# Reading a nanobody interface on a GIY-YIG domain protein

One helical arginine on the target is held twice over in the starting model: a nanobody glutamine hydrogen-bonds to it, and the nanobody's backbone pairs with its own. The target is a GIY-YIG domain-containing protein from Gammaproteobacteria. All structures and outcomes here are predictions, and none comes from an experiment.

Target sequence: MSGWFVYLIRTNRDTLYTGVTRDVERRFEEHSSGGPKAAKALRGRGPLSLEFQCAMRSKSDALKLEVEIKRWPKSRKEQLIRRGPPFLAEYLGKDYQGVAQVD

Starting nanobody: EVQLLESGGGEVQPGGSLRLSCAASGFTFSSWWGSWYRQAPGKQREWVSTITNNGITMYAESVKGRFTISRDNAKNTLYLQMSSLRAEDTAVYYCATLDVGRLELGKPGKLYWGQGTLVTVKP

The predicted pose of the binder on its target:
């Protein structure tokens, strides 16, 4: 049902924003509106495109993955979008146990 | 030796449906993620869908609501039910698997790939 999601948003300047939420659709709408709930990094950067989302088994695992992805060069974030969740296992190995109900 | 063989591709009209199968051998499917990828002419291979060893399904944004991944562990077979097909879904579709039970910290996991099956959605 509800869970924790890591997501990537592409801006009109072709940059990639990483976030965590319990509801990707609502959060994307908040960012796209440009209002006070939108992240400052995304204001004025529309139109936005949701490029990736992945459910995580816990808030802690989602936050850990968010920190890791934010450190990546853009090219690696592009690989995640293109190659999907199995790419996380390729680069994170055993620490990739955060995807919902992997075990 | 791990072997993956896709089938079920063909030509279909826009809005039509196809079901792809991937027969797997040479491993015990219960510890593996199954995935589908596709590659259109002139483009890079892209992820379509994954089903985990515990049955959690994940989809690329472009196919959500139209494609359904499933697996039959007794038959060692992975499926992709495609509906509401569009011209942009035309591609060679590849089955891939990853053994999550053998992942090591800080080392890449190994994906195993099938040969591919062509899906053509007529314009």
């Amino acid at each position: 049902m509800s869970g924790w999601f890591v997501y990537l948003i592409r801006t009109n300047r072709d940059t990639l924003y990483t976030g965590v939420t319990r509801d990707v659709e609502r959060r994307f709408e908040e960012h796209s509106s440009g209002g006070p709930k939108a992240a400052k990094a995304l204001r004025g950067r529309g139109p936005l495109s949701l490029e990736f989302q992945c459910a995580m088994r816990s808030k802690s695992d989602a936050l850990k993955l968010e920190v890791e992805i934010k450190r990546w060069p853009k090219s690696r974030k592009e690989q995640l979008i293109r190659r999907g969740p199995p790419f996380l296992a390729e680069y994170l190995g055993k620490d990739y146990q955060g995807v919902a109900q992997v075990d | 030796e791990v072997q993956l063989l896709e089938s079920g591709g063909g030509e279909v009209q826009p809005g039509g449906s196809l079901r792809l199968s991937c027969a797997a051998s040479g491993f015990t499917f219960s510890s593996w993620w199954g995935s589908w990828y596709r590659q259109a002419p002139g483009k890079q291979r892209e992820w379509v869908s994954t089903i985990t060893n515990n049955g959690i399904t994940m989809y690329a944004e472009s196919v959500k609501g139209r494609f359904t991944i499933s697996r039959d562990n007794a038959k060692n077979t992975l499926y992709l039910q495609m509906s509401s097909l569009r011209a942009e879904d035309t591609a060679v579709y590849y089955c891939a698997t990853l053994d999550v039970g053998r992942l090591e910290l800080g080392k890449p996991g190994k994906l195993y790939w099938g040969q591919g099956t062509l899906v053509t959605v007529k314009p």

Numbering runs sequentially along each chain, without an antibody scheme. That arginine is target R82, and its partners are nanobody framework residues Q44 and W47. W47 also lies across target R83, G84 and P85, while the nanobody's three CDR loops reach residues nearer the target's C-terminus. Each candidate carries one edit to the incumbent, the best nanobody so far.

## 1. M58Q

Problem: Suppose someone swaps in M58Q. Would that be an upgrade for predicted binding?

Solution: No, a downgrade. M58 in CDR2 rests against target P85 and V99, whereas the glutamine candidate cannot be placed reliably. Glutamine has similar reach, but its polar amide probably suits these nonpolar partners less well. M58 stays.

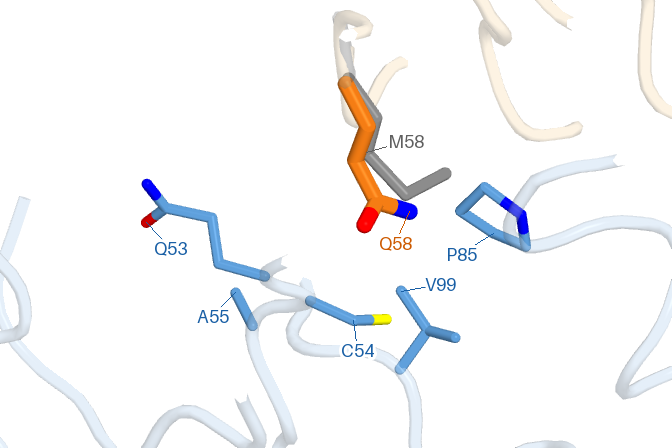
M58Q near target Q53, P85 and V99, with the old side chain gray, the new one orange and target residues blue. Only one of the repeated predictions is pictured each time, with dashes for its possible hydrogen bonds; some don't hold up in repeat predictions, and the text doesn't count them.

## 2. S35Y

Problem: Would trading the incumbent for the S35Y candidate improve our predicted hit?

Solution: No, it is a large setback. S35 in CDR1 only grazes target P86, and with tyrosine the modelled complex becomes uncertain. A light contact need not mean spare room: the ring may simply be too big here.

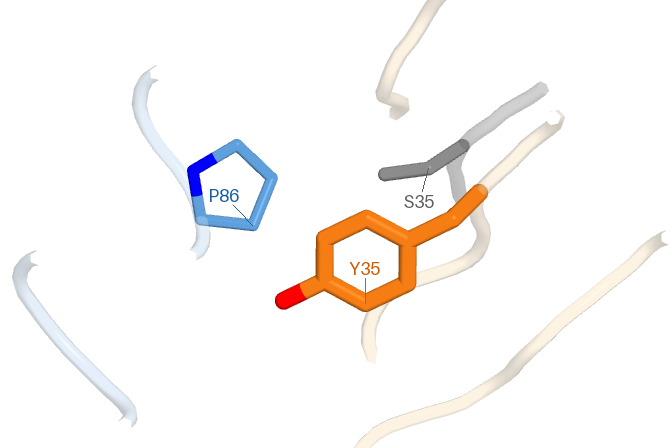
S35Y beside target P86.

## 3. G106Y

Problem: Is predicted binding worse or better with G106Y?

Solution: Neither; it is about the same. G106 in CDR3 brushes target L92, and tyrosine finds no lasting partner. Nanobody E61 also stops packing against target Q53, and nanobody P108 leaves target E90, at little apparent cost. The incumbent keeps its glycine.

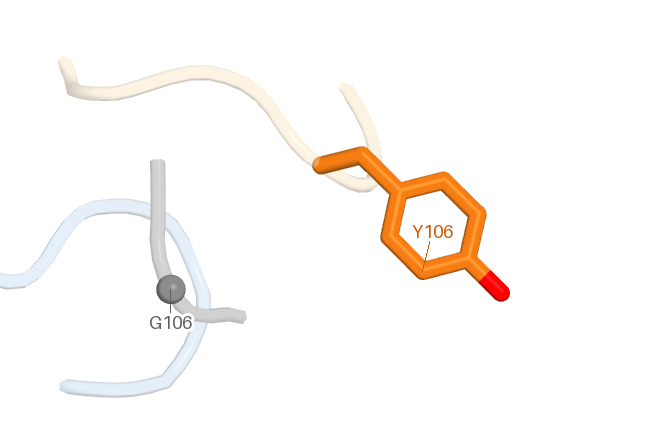
G106Y, with the old binder laid onto the new pose and no target residue close enough to draw.

## 4. L98V

Problem: Suppose we put in L98V. Should we expect an upgrade in binding?

Solution: No, a downgrade is predicted. L98 in CDR3 lightly touches target P86 and A89, and the valine candidate has no dependable pose. Valine is still hydrophobic, but it is shorter and branches nearer the backbone, so leucine's shape probably matters.

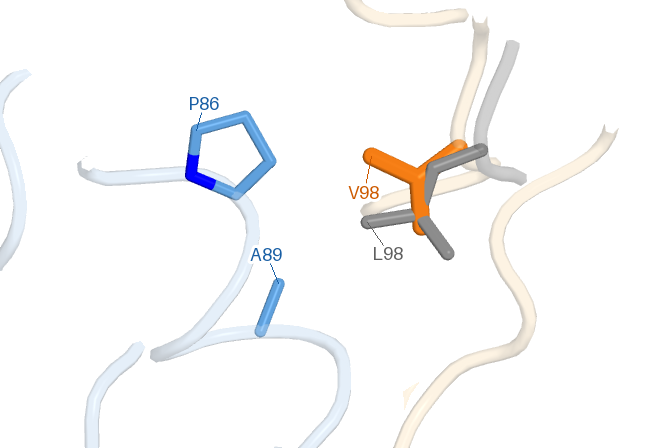
L98V beside target P86 and A89.

## 5. N54D

Problem: Would replacing the incumbent with the N54D candidate improve modelled binding?

Solution: No, it is a setback. N54 in CDR2 just reaches target Q101; with aspartate, the docking is unclear. The edit preserves size but exchanges a hydrogen-bond donor for a negative charge, and the missing amide may be the cost.

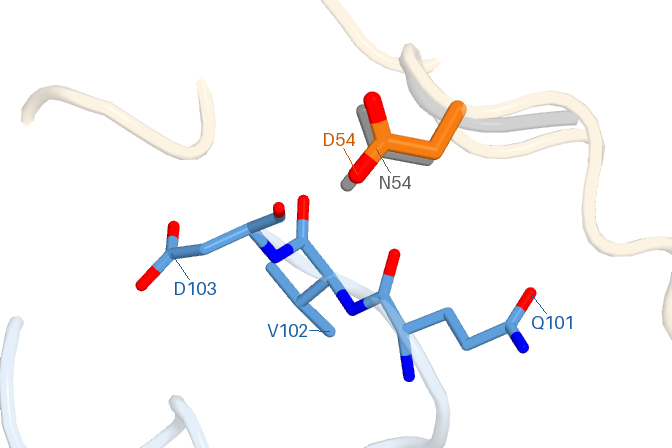
N54D laid onto the earlier design's pose, near target Q101, V102 and D103.

## 6. L98Y

Problem: Is computed binding worse or better with L98Y?

Solution: Far worse. Leucine's glancing contact with target P86 and A89 gives way to an uncertain complex. With both smaller valine and larger, more polar tyrosine losing, this CDR3 position seems to prefer an aliphatic side chain of leucine's dimensions.

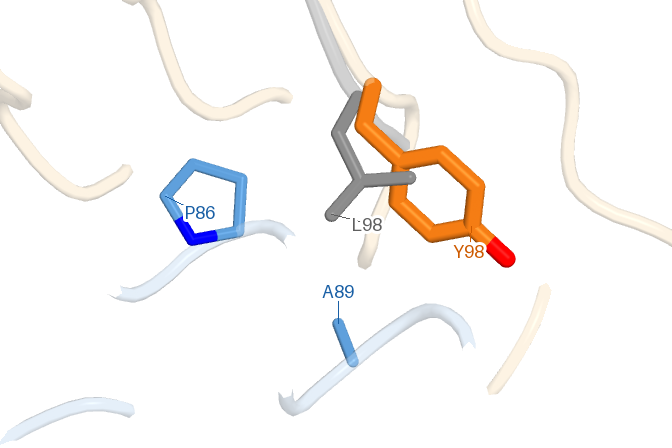
L98Y laid onto the earlier design's pose, beside target P86 and A89.

## 7. N53I

Problem: Suppose N53I goes in. Does the model call that an upgrade?

Solution: No, a downgrade. N53 in CDR2 hydrogen-bonds to the backbone of target V102, and the isoleucine candidate lacks a trustworthy placement. Although the partner is a valine, the interaction is with its polar backbone, which a hydrocarbon side chain presumably cannot satisfy.

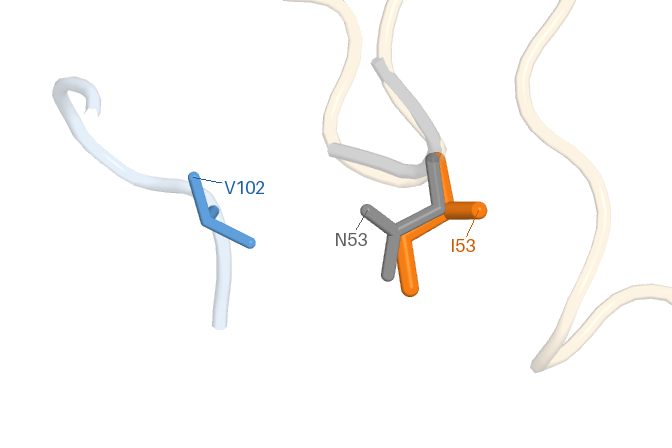
N53I laid onto the earlier design's pose, beside target V102.

## 8. M58F

Problem: Would exchanging the incumbent for the M58F candidate improve our predicted hit?

Solution: No, it is a setback. Methionine lies against target P85 and V99, but where phenylalanine settles is uncertain. Nonpolar character alone appears insufficient, perhaps because a rigid ring cannot follow the surface as methionine does.

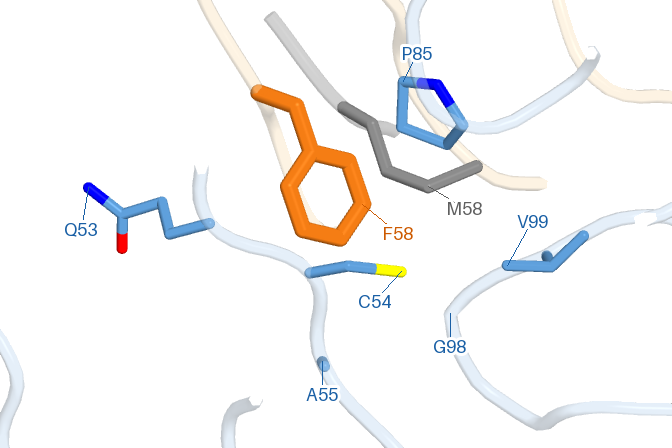
M58F near target Q53, P85, G98 and V99.

## 9. N53W

Problem: Is binding predicted to be worse or better with N53W?

Solution: Worse. The edit removes the CDR2 amide that bonds to the backbone of target V102, and no reliable arrangement emerges. Tryptophan has a donor of its own, but on a bulky ring. Together with isoleucine, it suggests a need for something compact and polar.

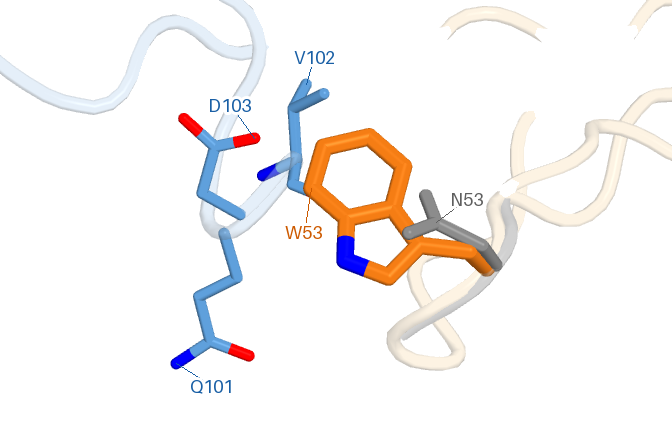
N53W laid onto the earlier design's pose, near target Q101, V102 and D103.

## 10. T50N

Problem: Suppose someone introduces T50N. Would that upgrade computed binding?

Solution: No, it is a downgrade. T50 in CDR2 skims target P86, and the asparagine candidate's position is doubtful. Threonine's methyl group may suit the proline ring better than an amide does, though so faint a contact explains little.

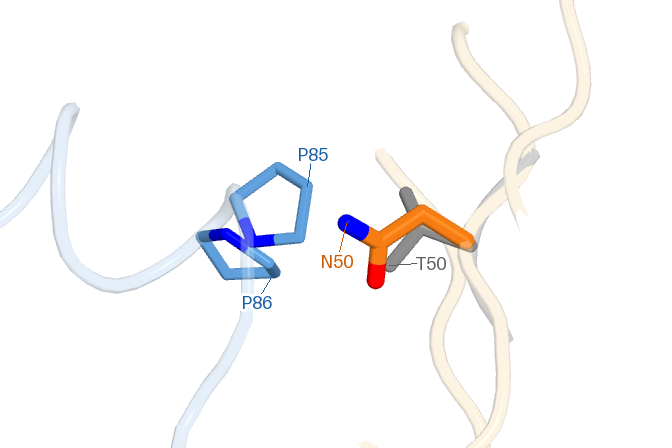
T50N laid onto the earlier design's pose, near target P85 and P86.

## 11. N54S

Problem: Would the N54S candidate improve on the incumbent's predicted binding?

Solution: No, it is a setback. Asparagine makes a slight contact with target Q101, while serine leaves the pose unresolved. Serine is neutral, so charge alone cannot explain both losses at this position. The likelier common cause is removal of the amide. The starting design remains the incumbent.

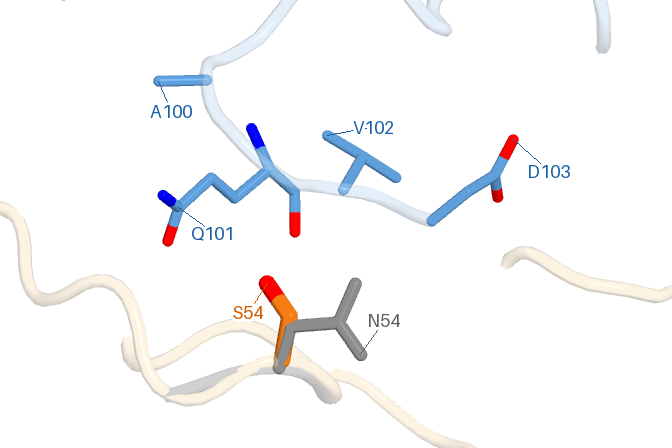
N54S laid onto the earlier design's pose, near target A100, Q101, V102 and D103.

## 12. K107R

Problem: Is modelled binding worse or better with K107R?

Solution: Better. K107 in CDR3 grazes target E90 and G93, yet arginine, also positive, holds no consistent contact, so we cannot credit a salt bridge. Elsewhere, nanobody I56 gains contact with target V102 and nanobody P108 loses target E90. The benefit may be indirect. K107R is carried forward.

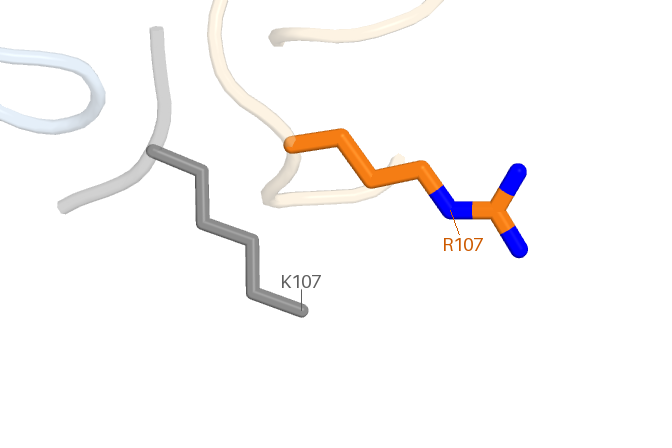
K107R, with the old binder laid onto the new pose and no target residue close enough to draw.

## 13. W32Y

Problem: Suppose we add W32Y. Would that be an upgrade for predicted binding?

Solution: Yes, an upgrade. Neither ring at this CDR1 position steadily touches the target. Nanobody E61 now leans on target E51, while nanobody I56 gives up target V102. The smaller ring may let its loop settle differently, but the contacts establish no cause. W32Y joins the incumbent.

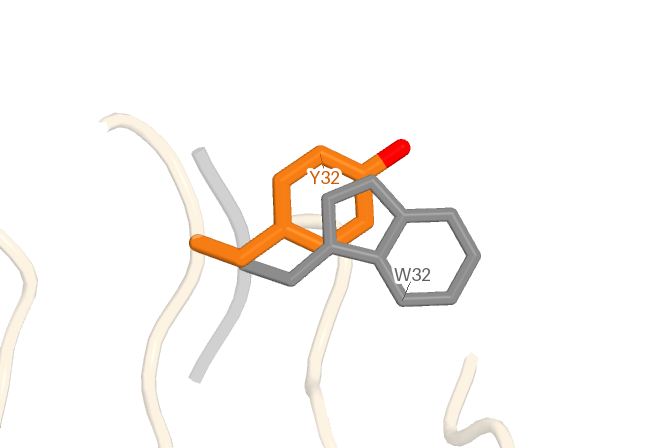
W32Y, with no target residue near enough to show.

## 14. G101R

Problem: Would swapping the incumbent for the G101R candidate improve our predicted hit?

Solution: Yes, it is an improvement. This CDR3 position has no stable target partner before or after, and nanobody L103 loses contact with target A89, so the contacts do not explain the gain. Replacing glycine could restrain the loop, or the positive charge could attract acidic target residues from a distance. G101R is kept.

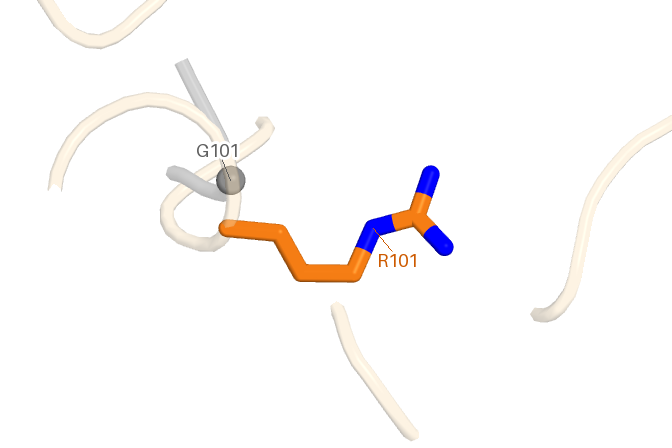
G101R, with no target residue within drawing range.

## 15. M58S

Problem: Is binding expected to be worse or better with M58S?

Solution: Far worse. Where methionine spans target P85 and V99, serine only brushes P85. Nanobody L103 also regains target A89 while losing target Y96. The short, polar side chain probably leaves the nonpolar patch poorly covered, and the incumbent stands.

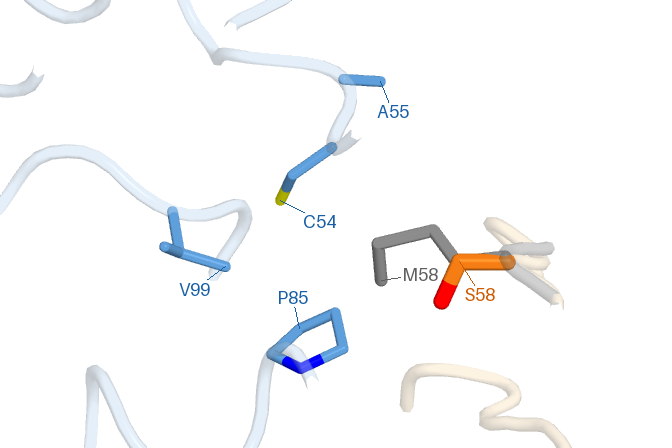
M58S near target C54, A55, P85 and V99.

## 16. M58Y

Problem: Suppose someone swaps in M58Y. Would that be a predicted upgrade?

Solution: No, a large downgrade. Tyrosine rests against target P85 and V99 as methionine does, so keeping the same partners is not enough. Glutamine, phenylalanine, serine and tyrosine all lose here, suggesting that length, flexibility and nonpolar character matter together. M58 stays.

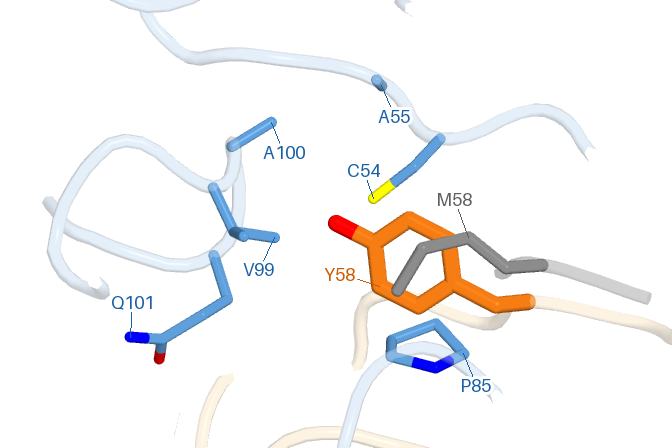
M58Y near target P85, V99, A100 and Q101.

## The resulting design

The best design carries W32Y/G101R/K107R. It is predicted to bind far better than the start, and its interface is modelled with confidence.

Final nanobody: EVQLLESGGGEVQPGGSLRLSCAASGFTFSSYWGSWYRQAPGKQREWVSTITNNGITMYAESVKGRFTISRDNAKNTLYLQMSSLRAEDTAVYYCATLDVRRLELGRPGKLYWGQGTLVTVKP

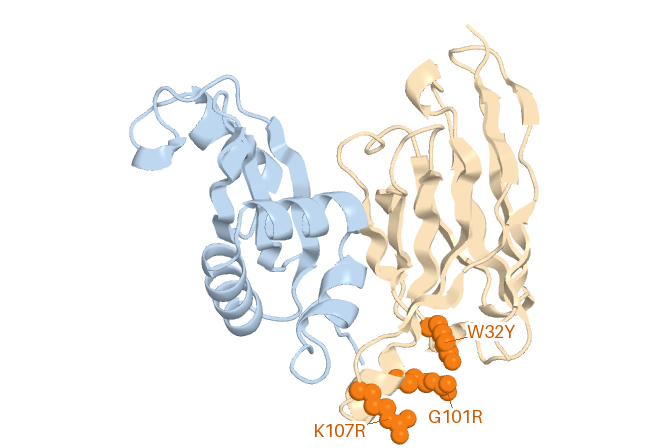
The whole final complex, with the target pale blue, the binder pale orange and the W32Y/G101R/K107R side chains as orange spheres.

## What does this target want?

The predictions favor a framework that grips target R82 through P85. Nanobody Y37 and W47 supply aromatic surfaces and hydrogen bonds to the target backbone, while nanobody Q44 bonds to target R82. Nanobody E61 lies against target L50 and E51 and hydrogen-bonds to target Q53. No candidate edits these positions, so their importance is inferred from structure alone.

Around target P85, P86 and V99, the predictions favor well-fitted nonpolar side chains, especially the nanobody's flexible M58 and aliphatic L98. Nanobody W33 and L111 add cover over target V99 and P86, respectively. Further along CDR3, L103 meets target G93 and Y96, and nanobody G109 pairs backbones with target A89.

Near the target's tail, asparagine is preferred at nanobody positions 53 and 54. The bond to the backbone of target V102 comes from N53 in the starting model and N54 in the final one. Away from steady contact, the predictions favor nanobody Y32, R101 and R107, for reasons that remain uncertain.

What they disfavor in the nanobody is a ring or polar replacement at 58, a shorter or bulkier residue at 98, tyrosine for the small S35, asparagine for T50, and loss of the amide at either 53 or 54.